The target is a bacterial BrnT family toxin: MRITFDPTKRDKTLSERGLDFDDAALIFAGVTLEVEDTRKDYDEMRVICYGLLEGRMIVVGYTPRGADRHVFSMRKANEREQKRIAPLLKV

The starting binder is a nanobody, numbered sequentially along its chain: QVQLVESGGGVVQPGRSLRLSCAASGFTSGPFPMGWYRQAPGKQRELVASIQKIFSPTNYADSVKGRFTISRDNSKNTMYLQMNSLKPEDTAVYYCATVRLRGGDVYPYWGQGTQVTVSS

Here is the predicted structure of the unmutated complex.
Amino acid sequence: MRITFDPTKRDKTLSERGLDFDDAALIFAGVTLEVEDTRKDYDEMRVICYGLLEGRMIVVGYTPRGADRHVFSMRKANEREQKRIAPLLKV
Amino acid sequence: QVQLVESGGGVVQPGRSLRLSCAASGFTSGPFPMGWYRQAPGKQRELVASIQKIFSPTNYADSVKGRFTISRDNSKNTMYLQMNSLKPEDTAVYYCATVRLRGGDVYPYWGQGTQVTVSS
Repeated sequence: MRITFDPTKRDKTLSERGLDFDDAALIFAGVTLEVEDTRKDYDEMRVICYGLLEGRMIVVGYTPRGADRHVFSMRKANEREQKRIAPLLKV
Repeated sequence: QVQLVESGGGVVQPGRSLRLSCAASGFTSGPFPMGWYRQAPGKQRELVASIQKIFSPTNYADSVKGRFTISRDNSKNTMYLQMNSLKPEDTAVYYCATVRLRGGDVYPYWGQGTQVTVSS
């Protein structure tokens, strides 16, 4: 499975948040929790993925495209998400 | 409202098998990830196996790989955990869990748990 992304958006997220879209591969290889994002009627399916990167809970937004995952967002989980989701990610 | 009901727990000798079931109700739309977790006395709850509709593979804790198999029957909204070659260290309360998107946030839902005891 391959990861794709917009290079401009990757660079902006890295600069502003210190999170590299390339590192989504490490998150996807670990324990994750994925939910289809139905908050809006998007043109493509969007997935909210919770996982861990160096012990930190990270939220990855991606769109499935064939065998690829197109990453469009990475952020640290907020405090409420960490409390709610952490028990589901413990291995 | 989402409800999860586990069944199939019991007391068995080492080397035997059990099949756990998790019946889910109250779902209105969309695929939801489901998983089995366990908590032994004095320990933190840990993931045993998970199954997701979206591209992620099934996931197993290293301690159960090759012995446990997670599956789902979508027509019955039921998830199963086939537990073979049970060991005393598998003794725990087993919980099923899922998540639902509510008001823009992701919320977990847990079953009440079913006891599995492996002893000679």

Every structure and effect described here is computed rather than measured.

If the binder acquires Gln52 to Gly and Tyr107 to Pro, the complex is predicted to be far less stable. In the starting design, which serves as the baseline, CDR2 residue Gln52 hydrogen-bonds to the backbone of target Thr32 and Glu34, and CDR3 residue Tyr107 rests against target Arg84. The mutant cannot be placed reliably on the target, and either substitution could be responsible.

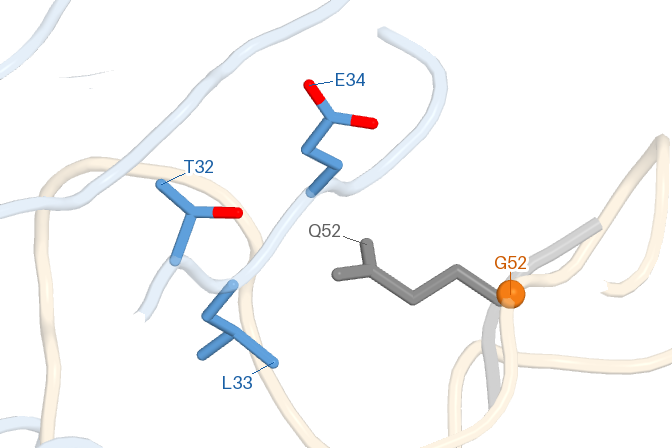
Gln52 to Gly, overlaid on the earlier pose, with the old side chain gray, the new one orange and target Thr32, Leu33 and Glu34 blue. Throughout, dashed lines are the polar contacts of just the one model drawn; only those that persist from model to model count as bonds in the text.

The mutant carrying Ile54 to Val and Pro57 to Val, both in CDR2, is expected to bind far more tightly than the baseline. Residue 54 keeps target Val47 and exchanges Glu36 for Pro64, while Val57 brushes target Met1 and Arg69, where proline had no lasting contact. Binder Gln52 rearranges its hydrogen bonds, and Leu47 loses a backbone bond to target Lys90. The loop may be settling differently, though neither substitution can be credited alone. Both enter the baseline.

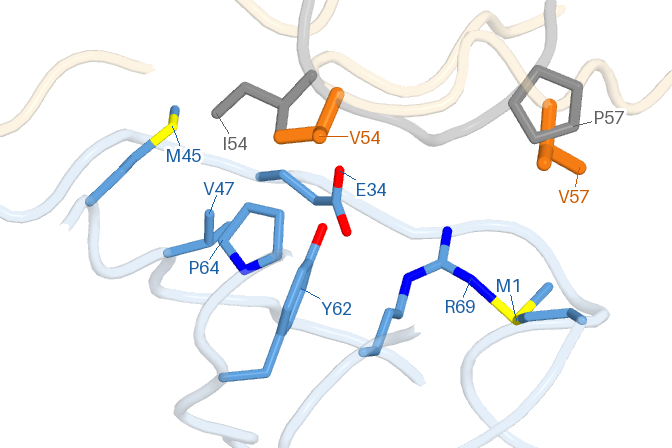
Ile54 to Val and Pro57 to Val, with target Met1, Val47, Pro64 and Arg69.

Asp105 to Glu in CDR3 seems inconsequential for predicted binding. Both acids form salt bridges with target Arg80 and Arg84, and the longer glutamate also lies against Arg84. Charge appears to matter more than reach, and Asp105 stays.

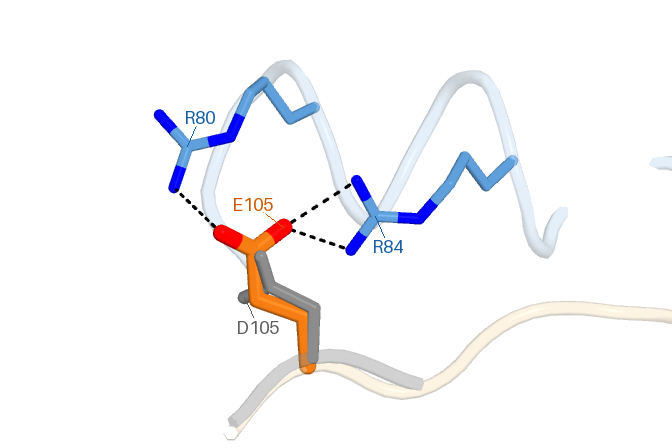
Asp105 to Glu, with target Arg80 and Arg84.

The modeled complex suggests that Arg100 to Gln with Arg102 to Glu tightens binding. Within CDR3, residue 100 only grazes target Val35 before and after, and residue 102 has no persistent partner, so direct contacts do not explain the gain. Elsewhere, binder Gln52 adds a hydrogen bond to the backbone of target Gly30. A less positive loop may sit more comfortably near the target's arginines. Both substitutions are carried forward.

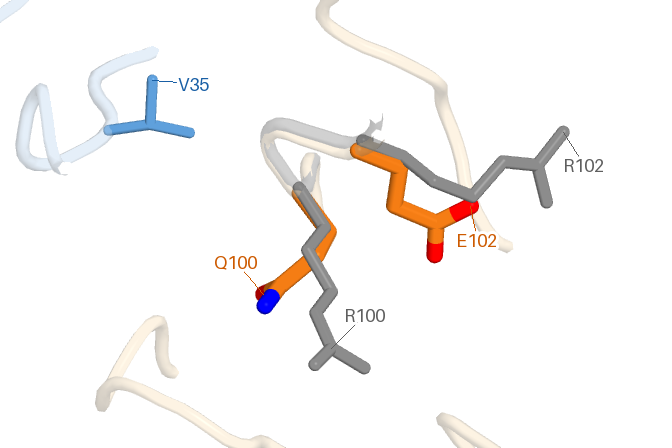
Arg100 to Gln and Arg102 to Glu, with target Val35.

Ala97 to Pro hurts computed binding. Either residue, at the base of CDR3, contacts target Leu88, so the contacts offer no explanation. Proline restricts the backbone and lacks an amide hydrogen, which may disturb the strand leading into the loop. Ala97 is retained.

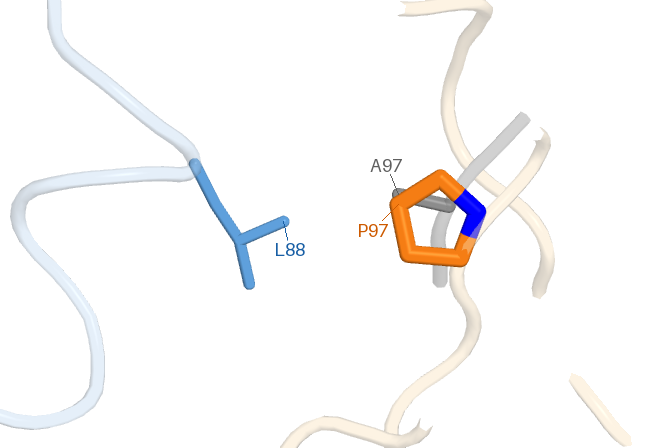
Ala97 to Pro, with target Leu88.

For the mutant combining Gln52 to Gly and Val54 to Ile, predicted binding strength shrinks. Glycine gives up hydrogen bonds to target Thr32 and Arg69 and to the backbone of Phe28 and Gly30. Ile54 still meets target Val47 and Pro64 but lacks valine's backbone hydrogen bond to Glu34. Loss of the glutamine's polar network is a plausible cause, although it is not isolated. The baseline stands.

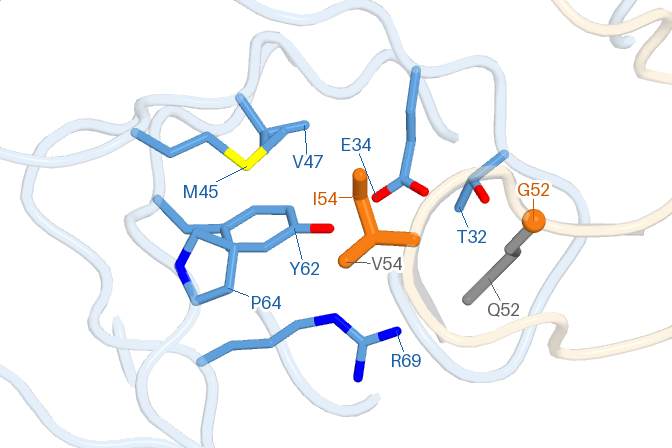
Val54 to Ile and Gln52 to Gly, with target Thr32, Glu34, Val47, Pro64 and Arg69.

With Phe55 to Ile and Val99 to Met, the complex is expected to be much less stable. In CDR2, Phe55 lies against target Met1, Pro64, Ala67 and Arg69, of which isoleucine keeps only Arg69. In CDR3, Met99 extends beyond target Leu33 and Val35 to Glu34, Tyr50 and Ile85, while binder Gln52 loses its bonds to the target backbone. The wider reach of methionine either fails to offset the missing ring or adds crowding of its own. Neither substitution is kept.

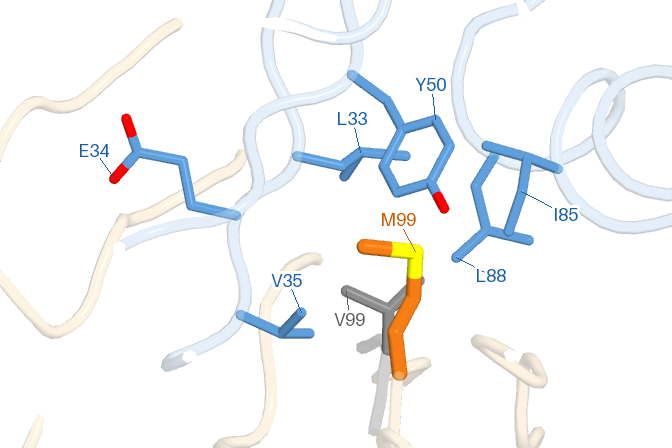
Val99 to Met, with target Leu33, Glu34, Val35, Tyr50 and Ile85.

The Phe55 to Asn mutant is predicted to bind more loosely than the baseline. Asparagine hydrogen-bonds to target Arg69 but abandons the ring's packing across Met1, Pro64, Ala67 and Arg69. This single substitution suggests that the patch rewards broad nonpolar coverage more than a polar bond. Phe55 remains.

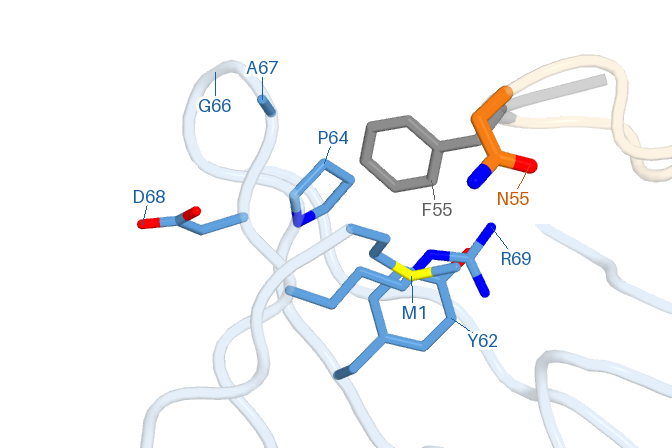
Phe55 to Asn, with target Met1, Pro64, Ala67 and Arg69.

Placed in the baseline, Val106 to His appears strongly unfavorable to modeled binding. The CDR3 valine fits against target Val35 and Tyr50, and its backbone hydrogen-bonds to Arg84. Histidine keeps Val35, trades packing on Tyr50 for a hydrogen bond and loses the bond to Arg84. Binder Leu101 also leaves target Asp37. The site probably suits a compact nonpolar group better than a larger polar ring, and Val106 is retained.

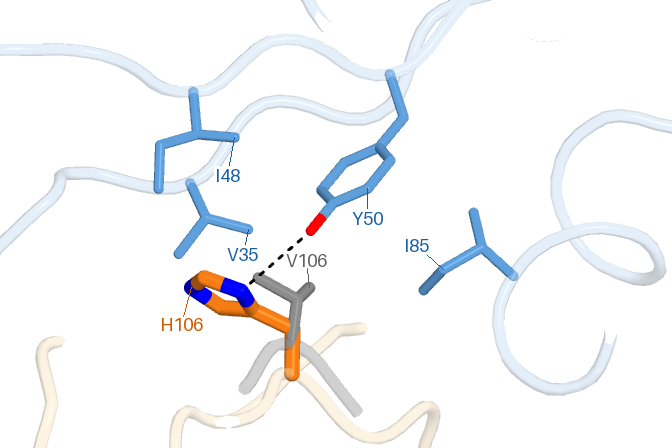
Val106 to His, with target Val35, Ile48, Tyr50 and Ile85.

The modeled complex indicates that Val57 to Met with Asn59 to Leu loosens binding. Met57 makes only glancing contact with target Met1 and Arg69. Leu59, also in CDR2, keeps target Val31 but cannot reproduce asparagine's hydrogen bond to the Gly30 backbone, and binder Gln52 loses its own bond there. The added nonpolar bulk seems a poor exchange for these bonds, and the baseline is unchanged.

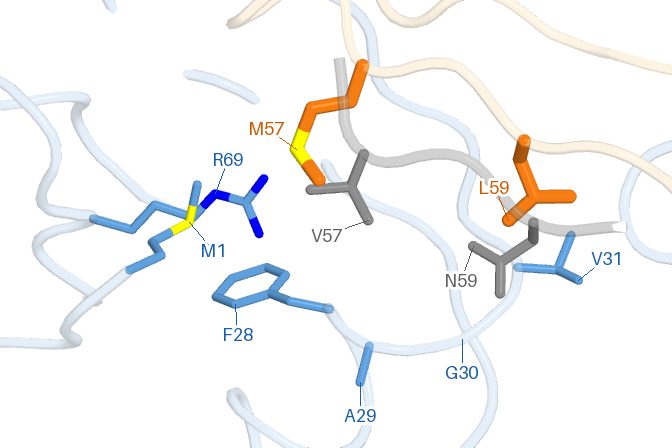
Asn59 to Leu and Val57 to Met, with target Met1, Gly30, Val31 and Arg69.

Pro33 to Tyr in CDR1 helps computed binding. Proline has no stable contact in the current baseline, whereas tyrosine lies against target Leu33. Neighboring binder Phe32 gains target Val35, Glu36 and Met45, while binder Met34 withdraws from target Leu33 and Glu34. The benefit may come from both the new ring and a repositioned loop. Tyr33 joins the baseline.

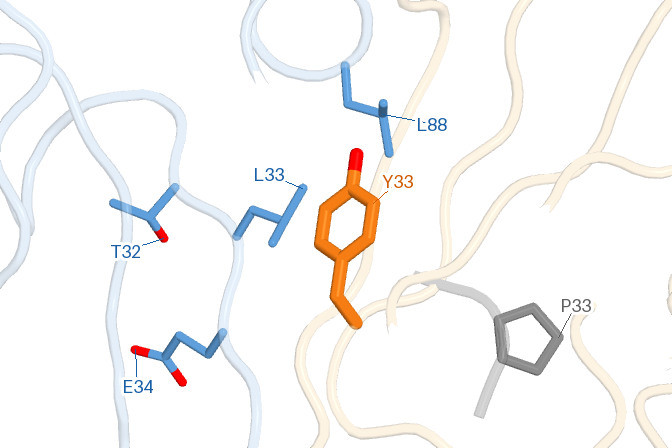
Pro33 to Tyr, with the old binder overlaid on the new pose beside target Thr32, Leu33, Glu34 and Leu88.

For the Val57 to Tyr mutant, predicted affinity falls. A faint contact with target Arg69 gives way to similarly faint ones with Phe28, Ala29 and Gly30. Meanwhile, binder Val54 loses target Tyr62, and binder Phe55 loses target Met1. The large ring may unsettle its CDR2 neighbors without finding a firm seat, and Val57 stays.

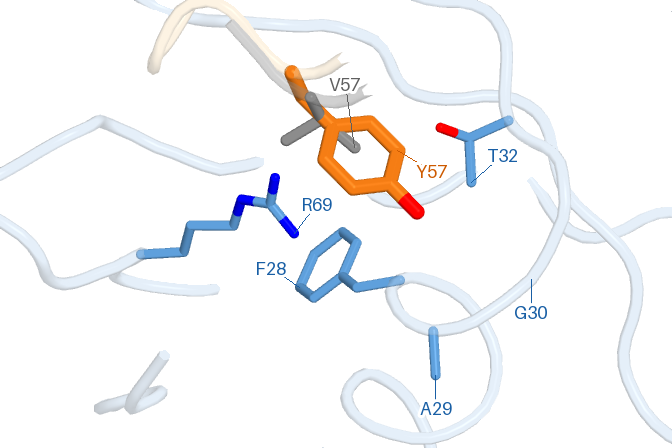
Val57 to Tyr, with target Phe28, Ala29, Gly30 and Arg69.

If the binder takes on Asn59 to Tyr and Ala97 to Arg, the complex is predicted to be far less stable. Tyr59 keeps the contact with target Val31, and Arg97 meets target Leu88 more fully than alanine does. However, binder framework residues Leu47 and Trp110 lose Val31 and Leu88, respectively. The larger side chains seem to displace existing packing, and arginine also brings charge to a nonpolar spot. Neither is adopted.

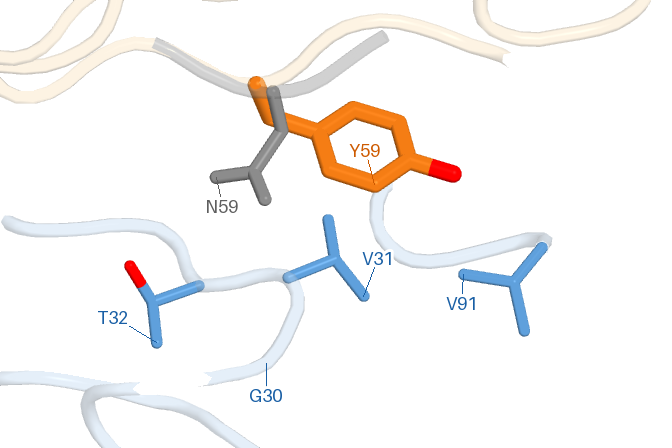
Asn59 to Tyr, with target Gly30, Val31, Thr32 and Val91.

The mutant with Phe32 to Ser and Gln52 to Thr is expected to bind on par with the baseline. Ser32 keeps target Val35, loses Met45 and Val47, and hydrogen-bonds to the Glu36 backbone. Thr52 stays against target Glu34 but drops the hydrogen bonds to Thr32. The new bond may offset the losses, or the lost contacts may contribute little. The baseline keeps Phe32 and Gln52.

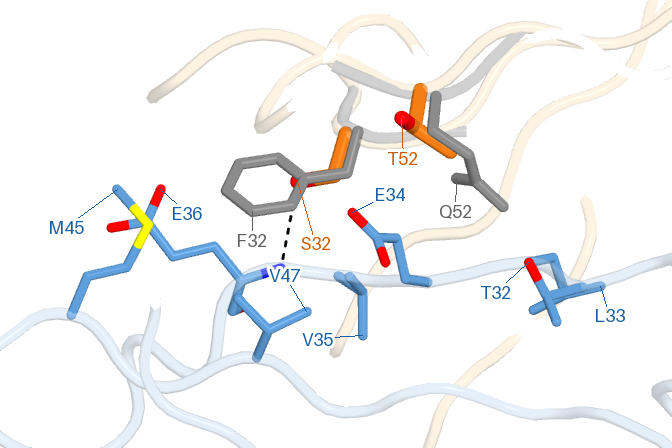
Phe32 to Ser and Gln52 to Thr, with target Thr32, Glu34, Val35, Glu36, Met45 and Val47.

Phe55 to Ile together with Gly104 to Ala seems unfavorable to predicted binding. Isoleucine again holds only target Arg69, while CDR3 residue 104 skims target Arg39 in either form. Binder Asp105 also loses its salt bridge to target Arg80. The missing ring is the likelier cause, given the Asn55 result, but an effect of alanine on the loop cannot be excluded. Both substitutions are set aside.

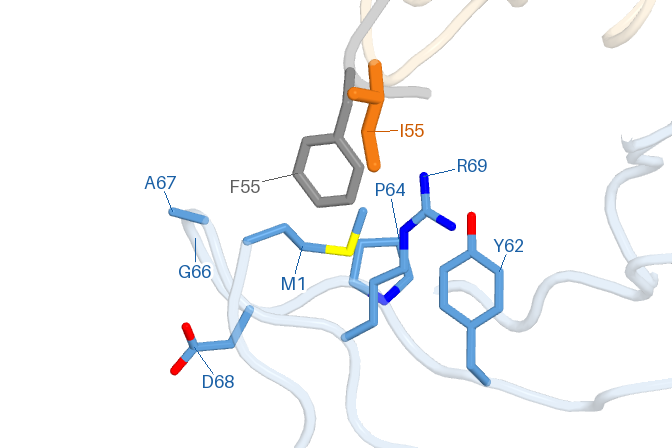
Phe55 to Ile, with target Met1, Pro64, Ala67 and Arg69.

Modeled in the current baseline, Asp105 to Glu leaves binding essentially unchanged. Aspartate here pairs only with target Arg80, and glutamate adds a salt bridge and packing with Arg84. Binder Phe32 and Leu101 lose target Val47 and Ile48, respectively, which may cancel any gain. Asp105 is again retained.

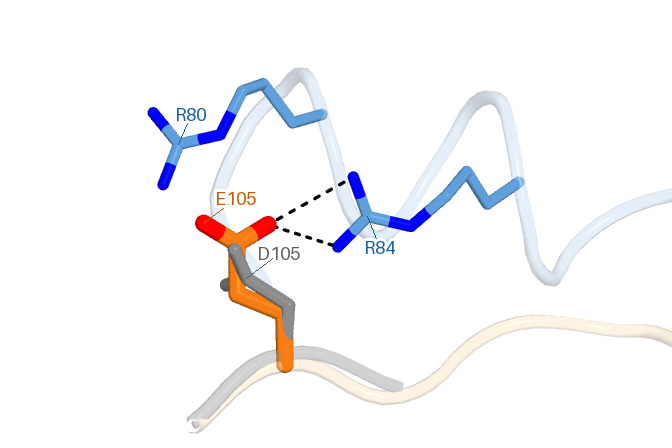
Asp105 to Glu, beside target Arg80 and Arg84.

Phe32 to Arg combined with Phe55 to Ile greatly hurts computed binding. Arg32 forms a salt bridge with target Glu34 and keeps much of the earlier packing, though not with Met45. Ile55 has no lasting target contact, and binder Val54 loses target Tyr62 and Pro64. This part of CDR2 appears to disengage, although the share due to each substitution is unknown. Neither is kept.

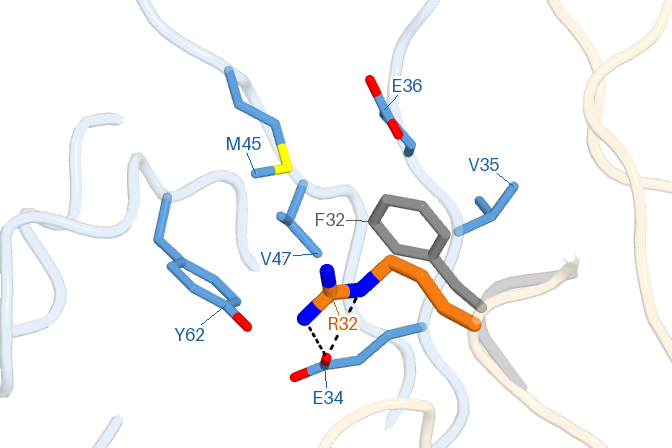
Phe32 to Arg, with target Glu34, Val35, Glu36, Met45 and Val47.

The best design overall carries Pro33 to Tyr, Ile54 to Val, Pro57 to Val, Arg100 to Gln and Arg102 to Glu. It is predicted to bind far better than the starting nanobody, and its interface is modeled with confidence.

Its sequence is: QVQLVESGGGVVQPGRSLRLSCAASGFTSGPFYMGWYRQAPGKQRELVASIQKVFSVTNYADSVKGRFTISRDNSKNTMYLQMNSLKPEDTAVYYCATVQLEGGDVYPYWGQGTQVTVSS

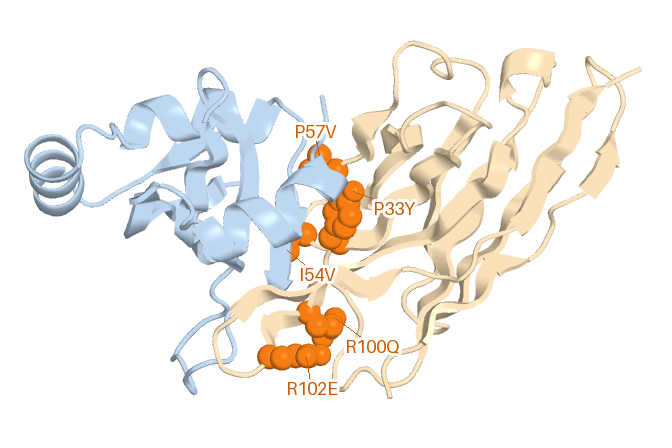
The final complex, with the target pale blue, the binder pale orange and the side chains that differ from the start as orange spheres.

The predictions favor a binder that covers the target strand around Leu33 and Val35 with well-fitted, largely nonpolar side chains: Tyr33 from CDR1 and compact valines at 99 and 106 from CDR3. They also favor an aromatic Phe55 across target Met1, Pro64, Ala67 and Arg69, since every mutant lacking it fares worse. The flanking valines at binder positions 54 and 57 are supported as a pair, as are Gln100 and Glu102 in place of arginines. Binder Tyr37, Tyr107, Pro108 and Trp110 cover the helical region around target Arg84 and Leu88, though none is varied alone. Either acid serves at binder position 105 opposite target Arg80 and Arg84, and positions 32 and 52 tolerate serine and threonine together.

The predictions disfavor histidine at binder position 106, proline at 97 and tyrosine at 57, along with the combinations that put glycine at 52 or bulkier residues at 59, 97 or 99. On this target, a new hydrogen bond or salt bridge is generally not expected to improve binding when it comes at the cost of established packing.